# Nanobody substitutions against a Rhodobacterales lipoprotein component

The target is an ABC-type transport auxiliary lipoprotein component domain-containing protein from Rhodobacterales.

Target sequence: MAFPTRRAVLPWLMLLPGCATLTALDGAARPLPTYDLIPVPGGQGRRRGVALAVVLPSATAALRTDRILVRPDPLSVAYLPEARWSDEVPSLVQSLVVRSIAGTDRLGYVGPAEGGPTPDVALLLRIDAFEAQPITGGEGLASRVSIAATLIRDRDQALLSSRTFAGSAVSQTDDAQTVVAAFQAALDGVLPALSDWTAARV

Starting nanobody, numbered sequentially along the chain: QVQLQESGGGLVQAGGSLRLSCTTSGYIFDFKYLSWFRQAPGEEREFVGRIRAFSGATRYADSVKGRFTISRDNAKNTFYLQMNSLKTEDTAVYYCAALDRVTKEYYWGQGTQVTVSS

The two are predicted to dock like this:
């Protein structure tokens, strides 16, 4: 089977505008706006020589993502299409907790468990909620955070304390920027409470 | 390309009811607003109502408030216009529309005729 190469292919392919092709590819690969969250330390206090390791939080598969989870009804999971977090939610929460506790200046060392020194105490975290949901009679969403925390003494694996920290705040609209601001408002309560509880129990 | 398809239009007597459906080929939560518009012959296209995809909050034009209700079925990528207490002035081609949250573009259905006879 032989095709005339001069007639069928080369002249038309040479006339295709490269700019149109590049524009199409650039449009298909638009980056999403990326949002971060700010650590909120608890109260300052006397520094103790305790080394704390924060273990990467556990979470459901729906939260192991850099997407912003929305629960539009009790049985549905969706994500904001126009935005993402700066990291996957477990890693984002781990960093916020490490930096919030370290900001109290009440411990000798606070860091992630991965690649860190053998600790005196491990902080185990389970993310039970990191989501936005509709509110009755409003155009906004409630951003909800719930983190179960457990302190384990490393030398004998003793349970020192366990507590769940939860907070929520309402956005004015369901737009990404306002929803993210409501997540920060929820964390403004959760992070200092978790930090103070941790520092008092180690 | 996102496509929207209306169904459920037809002829109805004044005082009657009709339910329109709009099915999208896109994921319903990719949109900000899920909306209904209508256009009578010789008139500009007018807003009827909308529902916010995530929050579920609704808004209606004054001419239909209390008579029309927008709802959605997230599992079916479908939203609805329930039209009650229909009047002859509700006669129009009804269009569904969806505003994309990312591109900010409206996608439109082809329209479905609603005729209210006296």
């Amino acid at each position: 089977m032989a095709f005339p190469t001069r007639r069928a292919v080369l002249p038309w392919l040479m006339l295709l505008p490269g700019c149109a092709t590049l524009t199409a590819l650039d449009g298909a690969a638009r980056p999403l706006p990326t949002y971060d969250l700010i650590p909120v330390p608890g109260g300052q206090g006397r520094r103790r020589g305790v080394a704390l390791a924060v273990v990467l939080p556990s979470a459901t598969a729906a939260l192991r993502t850099d997407r912003i989870l929305v629960r539009p009804d009790p049985l549905s999971v969706a994500y904001l299409p126009e935005a993402r977090w700066s990291d996957e939610v477990p890693s984002l929460v781990q960093s916020l907790v490490v930096r919030s506790i370290a900001g109290t200046d009440r411990l000798g060392y606070v860091g992630p468990a991965e690649g860190g020194p053998t600790p005196d105490v491990a902080l185990l975290l389970r993310i039970d909620a990191f989501e936005a949901q509709p509110i009755t009679g409003g155009e906004g969403l409630a951003s909800r955070v719930s983190i179960a925390a457990t302190l384990i003494r490393d030398r004998d694996q003793a349970l020192l304390s366990s507590r769940t920290f939860a907070g929520s705040a309402v956005s004015q609209t369901d737009d990404a920027q306002t929803v993210v601001a409501a997540f920060q408002a929820a964390l403004d309560g959760v992070l200092p409470a978790l930090s103070d509880w941790t520092a008092a129990r180690v | 390309q996102v496509q929207l398809q209306e169904s459920g239009g037809g002829l109805v007597q004044a005082g009657g009811s009709l339910r329109l459906s709009c099915t999208t080929s896109g994921y319903i939560f990719d949109f900000k607003y899920l909306s209904w518009f209508r256009q009578a012959p010789g008139e500009e296209r007018e807003f009827v109502g909308r529902i916010r995809a995530f929050s579920g909050a609704t808004r209606y034009a004054d001419s239909v408030k209390g008579r029309f209700t927008i709802s959605r079925d997230n599992a079916k990528n479908t939203f609805y216009l329930q039209m009650n207490s229909l009047k002859t002035e509700d006669t129009a081609v009804y269009y569904c529309a969806a505003l994309d949250r990312v591109t900010k573009e409206y996608y439109w259905g082809q329209g479905t005729q609603v005729t209210v006879s006296s």

All structures and binding changes described here come from computation, and none has been measured.

## Step 1: R52T/A57S

Q: In the binder's CDR2, Arg52 forms salt bridges with target Glu139 and Asp174, while Ala57 rests against Glu139. How does R52T/A57S compare with the start?

A: Predicted binding is stronger, and this becomes the running best. Thr52 hydrogen-bonds to Glu139, and Ser57 still touches it. In a shifted pose, binder Lys32 gains a salt bridge to Asp174 and binder Tyr33 a hydrogen bond to Glu139, although binder Phe54 loses some packing. Removing the bulky arginine may let its neighbours engage, but neither substitution can be credited alone.

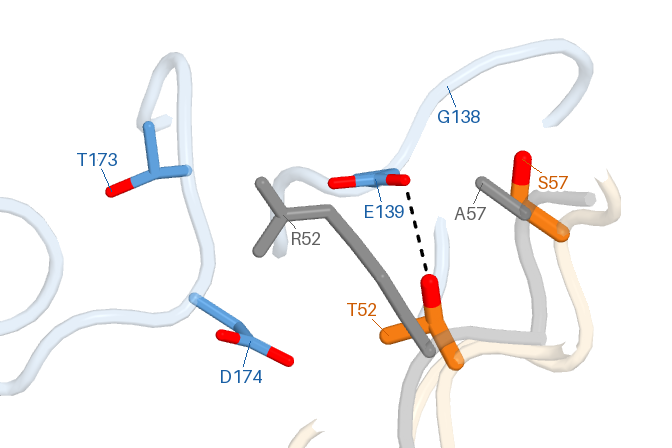
R52T/A57S beside target Gly138, Glu139, Thr173 and Asp174, with old side chains gray, new ones orange and target residues blue. Each close-up shows one of several predicted models, with close polar atoms joined by dashes; only those that persist from model to model count as bonds in the text.

## Step 2: Y33I

Q: Binder Tyr33, in CDR1, hydrogen-bonds to target Glu139. What does Y33I do?

A: It is predicted to destabilize the complex greatly and is dropped. Ile33 makes no lasting contact, the pose shifts, and binder Thr52 also loses its hydrogen bond to Glu139. The tyrosine's reach and hydroxyl probably help hold this carboxylate.

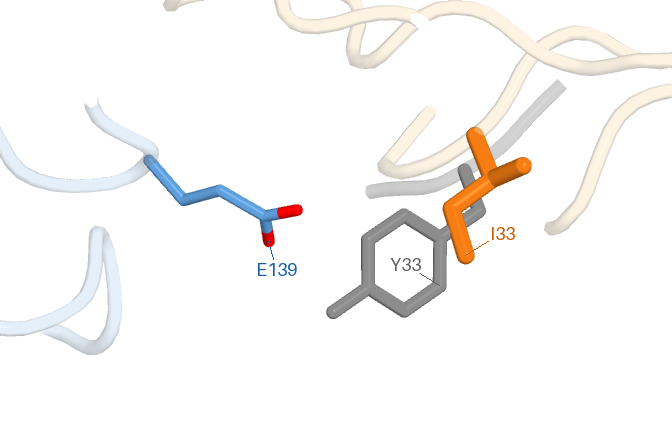
Y33I beside target Glu139.

## Step 3: K32Y/S55T

Q: Binder Lys32, in CDR1, pairs with target Asp174 and Asp175, and binder Ser55, in CDR2, touches Glu139. How does K32Y/S55T fare?

A: Predicted binding is much weaker, so the running best stays. The nanobody docks differently, with Tyr32 against target Val70 and Ala78 through Pro81, and Thr55 against target Pro134. Losing the charge that faces the aspartates is a plausible cause, though the two substitutions are not separated.

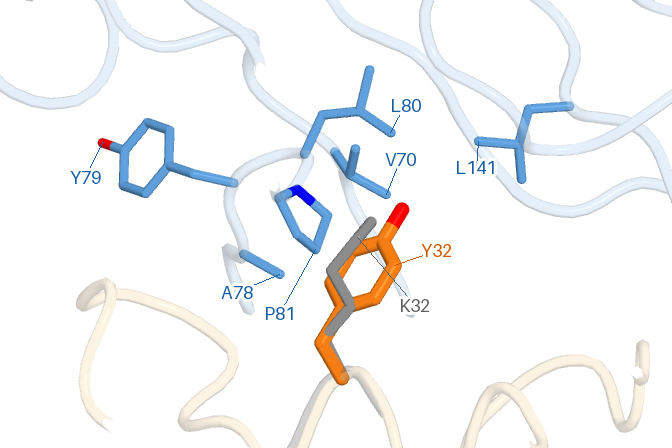
K32Y near target Val70, Ala78 through Pro81 and Leu141, with the old binder laid onto the new pose.

## Step 4: F29R/Y33D

Q: In the binder's CDR1, Phe29 lies against target Pro72 and Ala78, and Tyr33 bonds to target Glu139. What follows from F29R/Y33D?

A: The pair is discarded, with far weaker predicted binding. No reliable pose emerges, so the reasoning rests on chemistry: arginine brings charge to a nonpolar patch, and aspartate may repel Glu139.

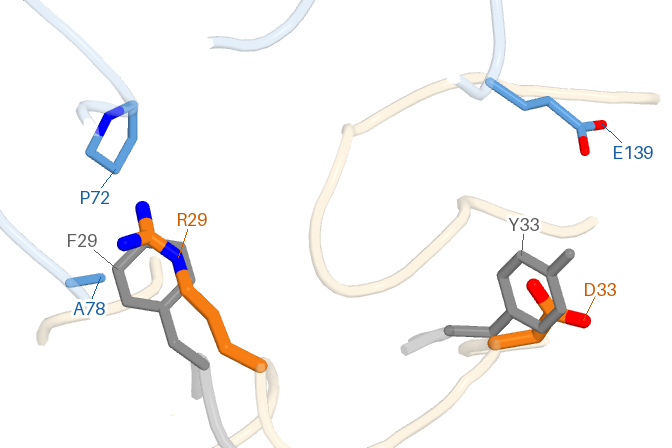
F29R/Y33D with target Pro72, Ala78 and Glu139.

## Step 5: F54W

Q: Binder Phe54, in CDR2, sits against target Val70 and Leu80. What happens with the larger ring of F54W?

A: Predicted binding is weaker, and phenylalanine stays. Trp54 keeps both contacts and adds target Pro72, Ala78, Pro134, Leu141 and Asp174. However, the pose shifts. Despite some new contacts, the binder's CDR1 loses those from Phe29 to Ala78, Lys32 to Asp175 and Tyr33 to Glu139. Accommodating the indole seems to cost more than its extra packing returns.

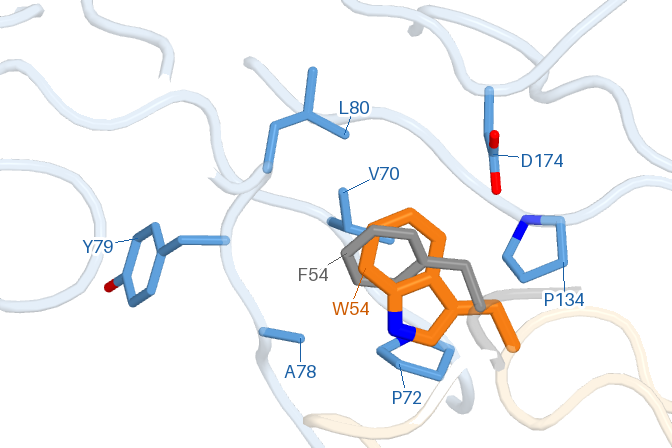
F54W among target Val70, Pro72, Ala78, Tyr79, Leu80, Pro134 and Asp174.

## Step 6: F54D

Q: F54D replaces the same binder ring, next to target Val70 and Leu80, with a short acid. What is the effect?

A: It is predicted to destabilize the complex severely and is not kept. The binder cannot be placed with confidence. Aspartate probably forfeits hydrophobic packing and is costly to bury.

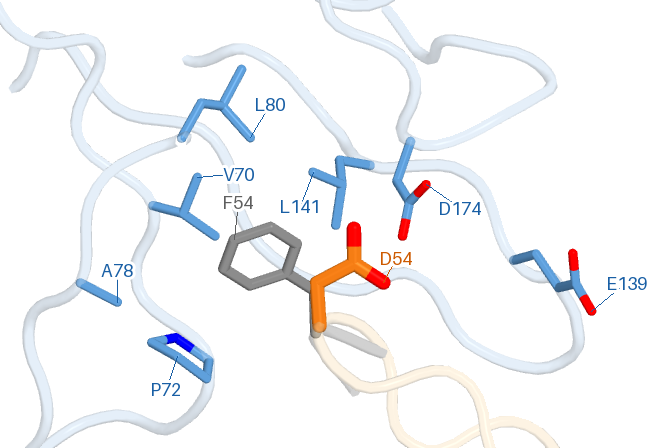
F54D laid onto the earlier pose, near target residues including Val70, Leu80 and Asp174.

## Step 7: Y33V/R101N

Q: Binder Tyr33 bonds to target Glu139. In CDR3, Arg101 touches target Pro81, forms salt bridges with Glu82 and Asp174, and hydrogen-bonds to the Asp174 backbone. How does Y33V/R101N compare?

A: Predicted binding is far weaker, leaving the running best unchanged. The pose is uncertain. Valine lacks a hydroxyl and asparagine a charge, so either could loosen the hold on the target's acidic residues.

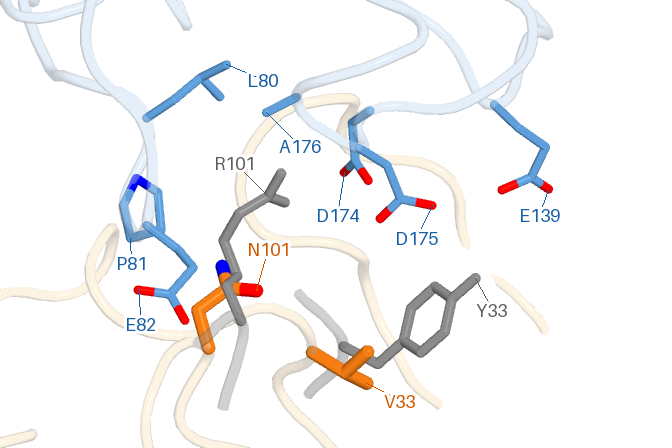
Y33V/R101N near target Pro81, Glu82, Glu139 and Asp174.

## Step 8: R101K

Q: Binder Arg101 spans target Glu82 and Asp174 while touching Pro81. What does R101K do?

A: It is predicted to stabilize the complex and joins the running best. Lys101 preserves the salt bridges and backbone hydrogen bond, and adds packing against Asp174. The pose shifts, bringing binder Phe54 onto Pro81. A slimmer charged group may fit better between these loops.

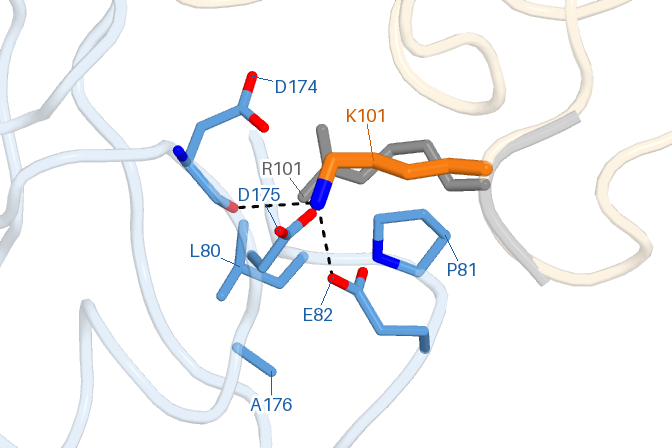
R101K with target Leu80 through Glu82 and Asp174 through Ala176.

## Step 9: T52A

Q: Binder Thr52 hydrogen-bonds to target Glu139. What happens when T52A trims it to a methyl group?

A: Stronger predicted binding makes this the running best. Ala52 rests against Glu139, and binder Tyr33 now packs against that glutamate as well as bonding to it. Room around Glu139 appears to matter more than the threonine's hydrogen bond.

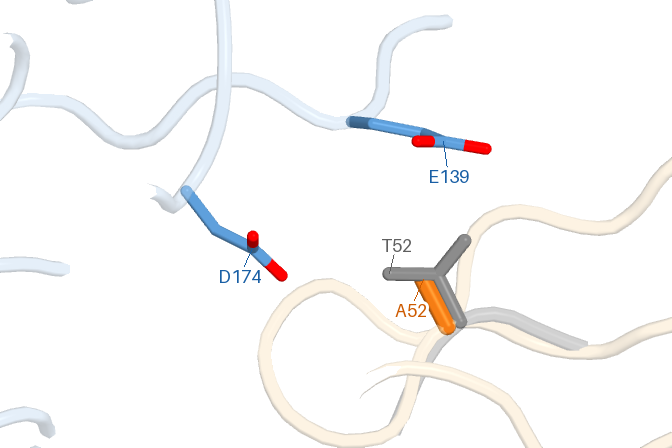
T52A beside target Glu139 and Asp174.

## Step 10: F29I

Q: Binder Phe29 covers target Pro72 and Ala78. How does the branched side chain of F29I fare?

A: Predicted binding is much weaker, so Phe29 remains. No dependable pose is found. Hydrophobicity alone seems insufficient, perhaps because a flat ring fits against proline particularly well.

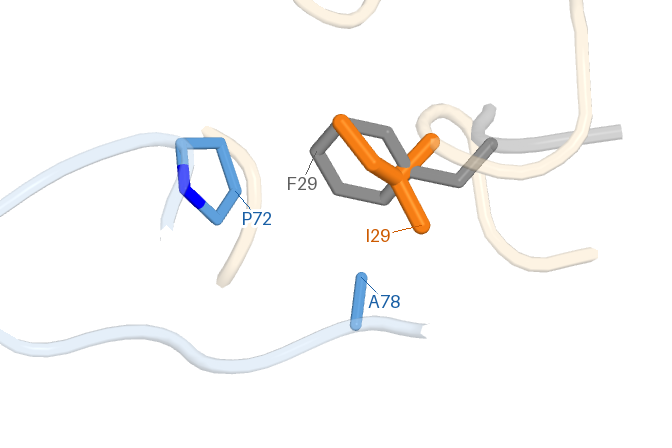
F29I beside target Pro72 and Ala78.

## Step 11: S57V

Q: Binder Ser57 touches target Glu139. What follows from S57V?

A: The substitution is predicted to destabilize the complex greatly and is set aside. Val57 touches target Gly138 and Glu139, and binder Phe54 trades target Tyr79 for Asp174. The salt bridges from binder Lys32 to Asp175 and binder Arg50 to Glu139 disappear. A branched, nonpolar group may crowd this acidic loop.

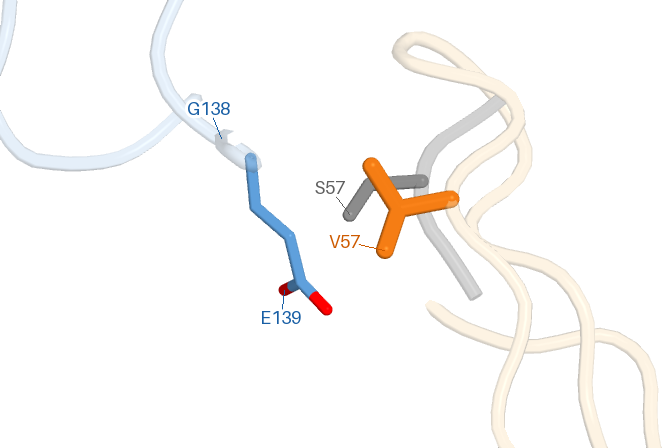
S57V beside target Gly138 and Glu139.

## Step 12: K101F

Q: Binder Lys101 lies against target Pro81 and pairs with Glu82 and Asp174. What is the effect of K101F?

A: Predicted binding is weaker, and lysine is retained. Phe101 touches Pro81 and Glu82 but cannot form salt bridges, and binder Tyr33 and Ala52 lose target Glu139. New bonds from binder Lys104 to Glu82 and binder Ser57 to Glu139 apparently compensate only in part.

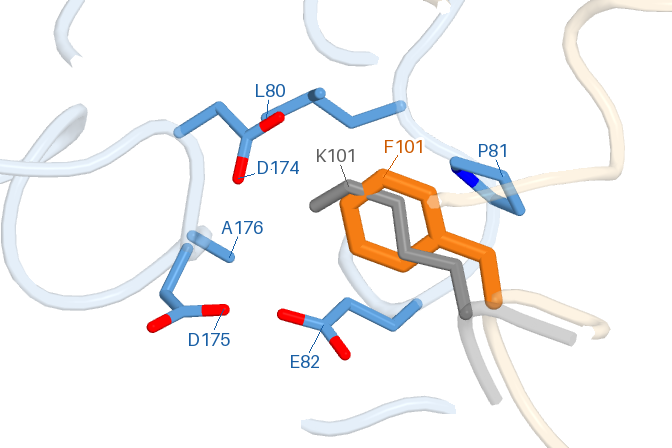
K101F with target Leu80 through Glu82 and Asp174 through Ala176.

## Step 13: F54K

Q: Binder Phe54 now contacts target Val70, Tyr79, Leu80 and Pro81. How does F54K compare?

A: The running best holds, as predicted binding is far weaker. The pose is unresolved. Together with F54D, this suggests that the hydrophobic patch disfavors either charge.

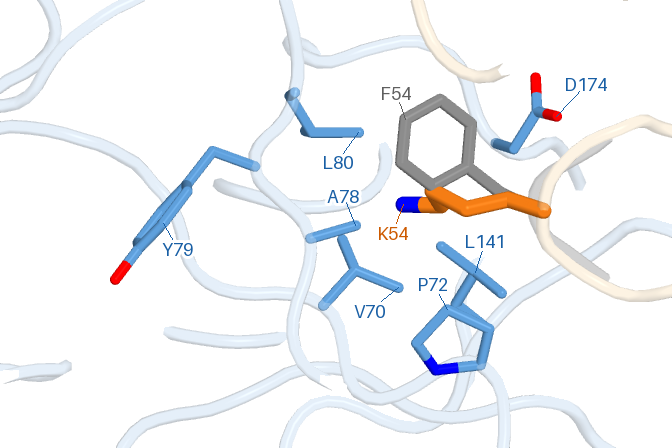
F54K laid onto the earlier pose, near target residues including Val70, Tyr79 and Leu80.

## Step 14: K32R/Y33G

Q: Binder Lys32 pairs with target Asp174 and Asp175, while binder Tyr33 both touches and bonds to Glu139. What does K32R/Y33G do?

A: It is predicted to destabilize the complex sharply and is dropped. There is no trustworthy pose to inspect. Glycine removes the ring and may loosen CDR1, but arginine's bulkier tip could also contribute.

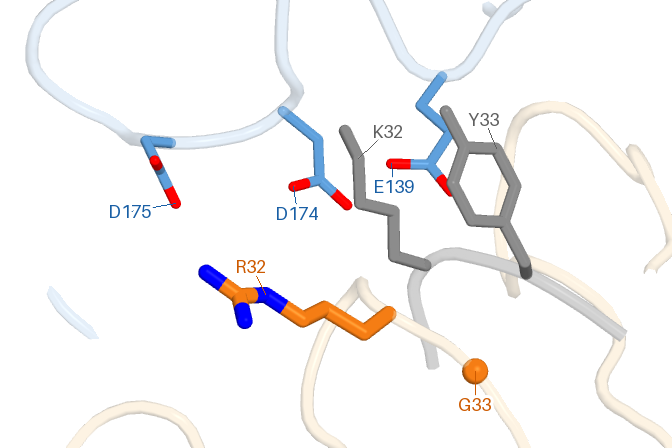
K32R/Y33G with target Glu139, Asp174 and Asp175.

## Step 15: Y27F/F54Y

Q: Binder Tyr27, in CDR1, only grazes target Val77 and Ala78, while binder Phe54 occupies the patch around target Leu80. What happens with Y27F/F54Y?

A: Predicted binding is much weaker, and neither substitution is kept. Without a reliable pose, contacts cannot explain the result. Burying a hydroxyl at position 54 may be costly, though Y27F cannot be excluded as a cause.

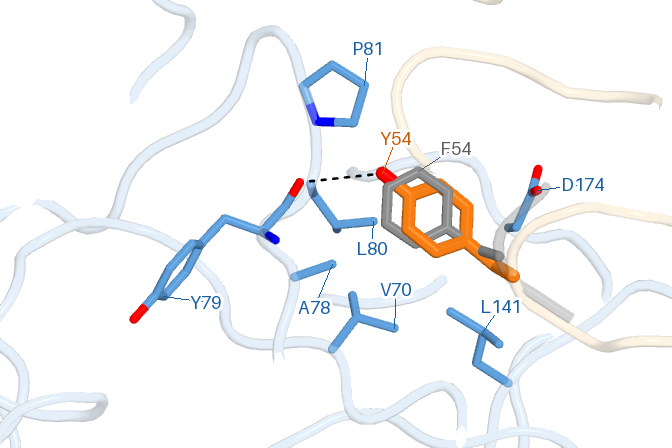
F54Y among target Val70, Ala78 through Pro81, Leu141 and Asp174.

## R52A/A57S/R101K

The best design overall is the one from step 9, whose predicted binding is far stronger than the start's and whose interface is confidently modelled.

Final sequence: QVQLQESGGGLVQAGGSLRLSCTTSGYIFDFKYLSWFRQAPGEEREFVGRIAAFSGSTRYADSVKGRFTISRDNAKNTFYLQMNSLKTEDTAVYYCAALDKVTKEYYWGQGTQVTVSS

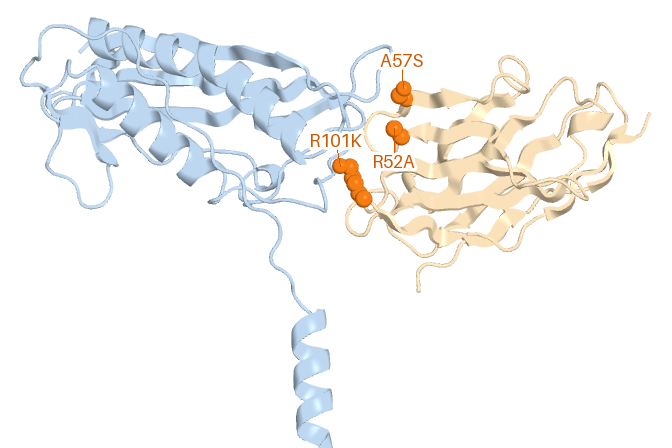
The whole final complex, with the target pale blue, the binder pale orange and the R52A/A57S/R101K side chains as orange spheres.

## What this target wants

The predictions favor a binder that meets the target's nonpolar loop surface with phenylalanines: Phe29 on target Pro72 and Ala78, and Phe54 on target Val70, Tyr79, Leu80 and Pro81. Binder Val102 adds packing on Pro81 and Glu82, though it is never varied.

Opposite the acidic loops, they favor binder Lys32 for target Asp174 and Asp175, and binder Lys101 for Glu82 and Asp174. Target Glu139 is held by binder Tyr33 and Arg50, with small side chains nearby at binder positions 52, 55 and 57.

They disfavor charge or extra bulk at binder position 54, isoleucine at 29 or 33, valine at 57 and loss of charge at 101. Extra contacts at one position are best judged by what they disturb elsewhere.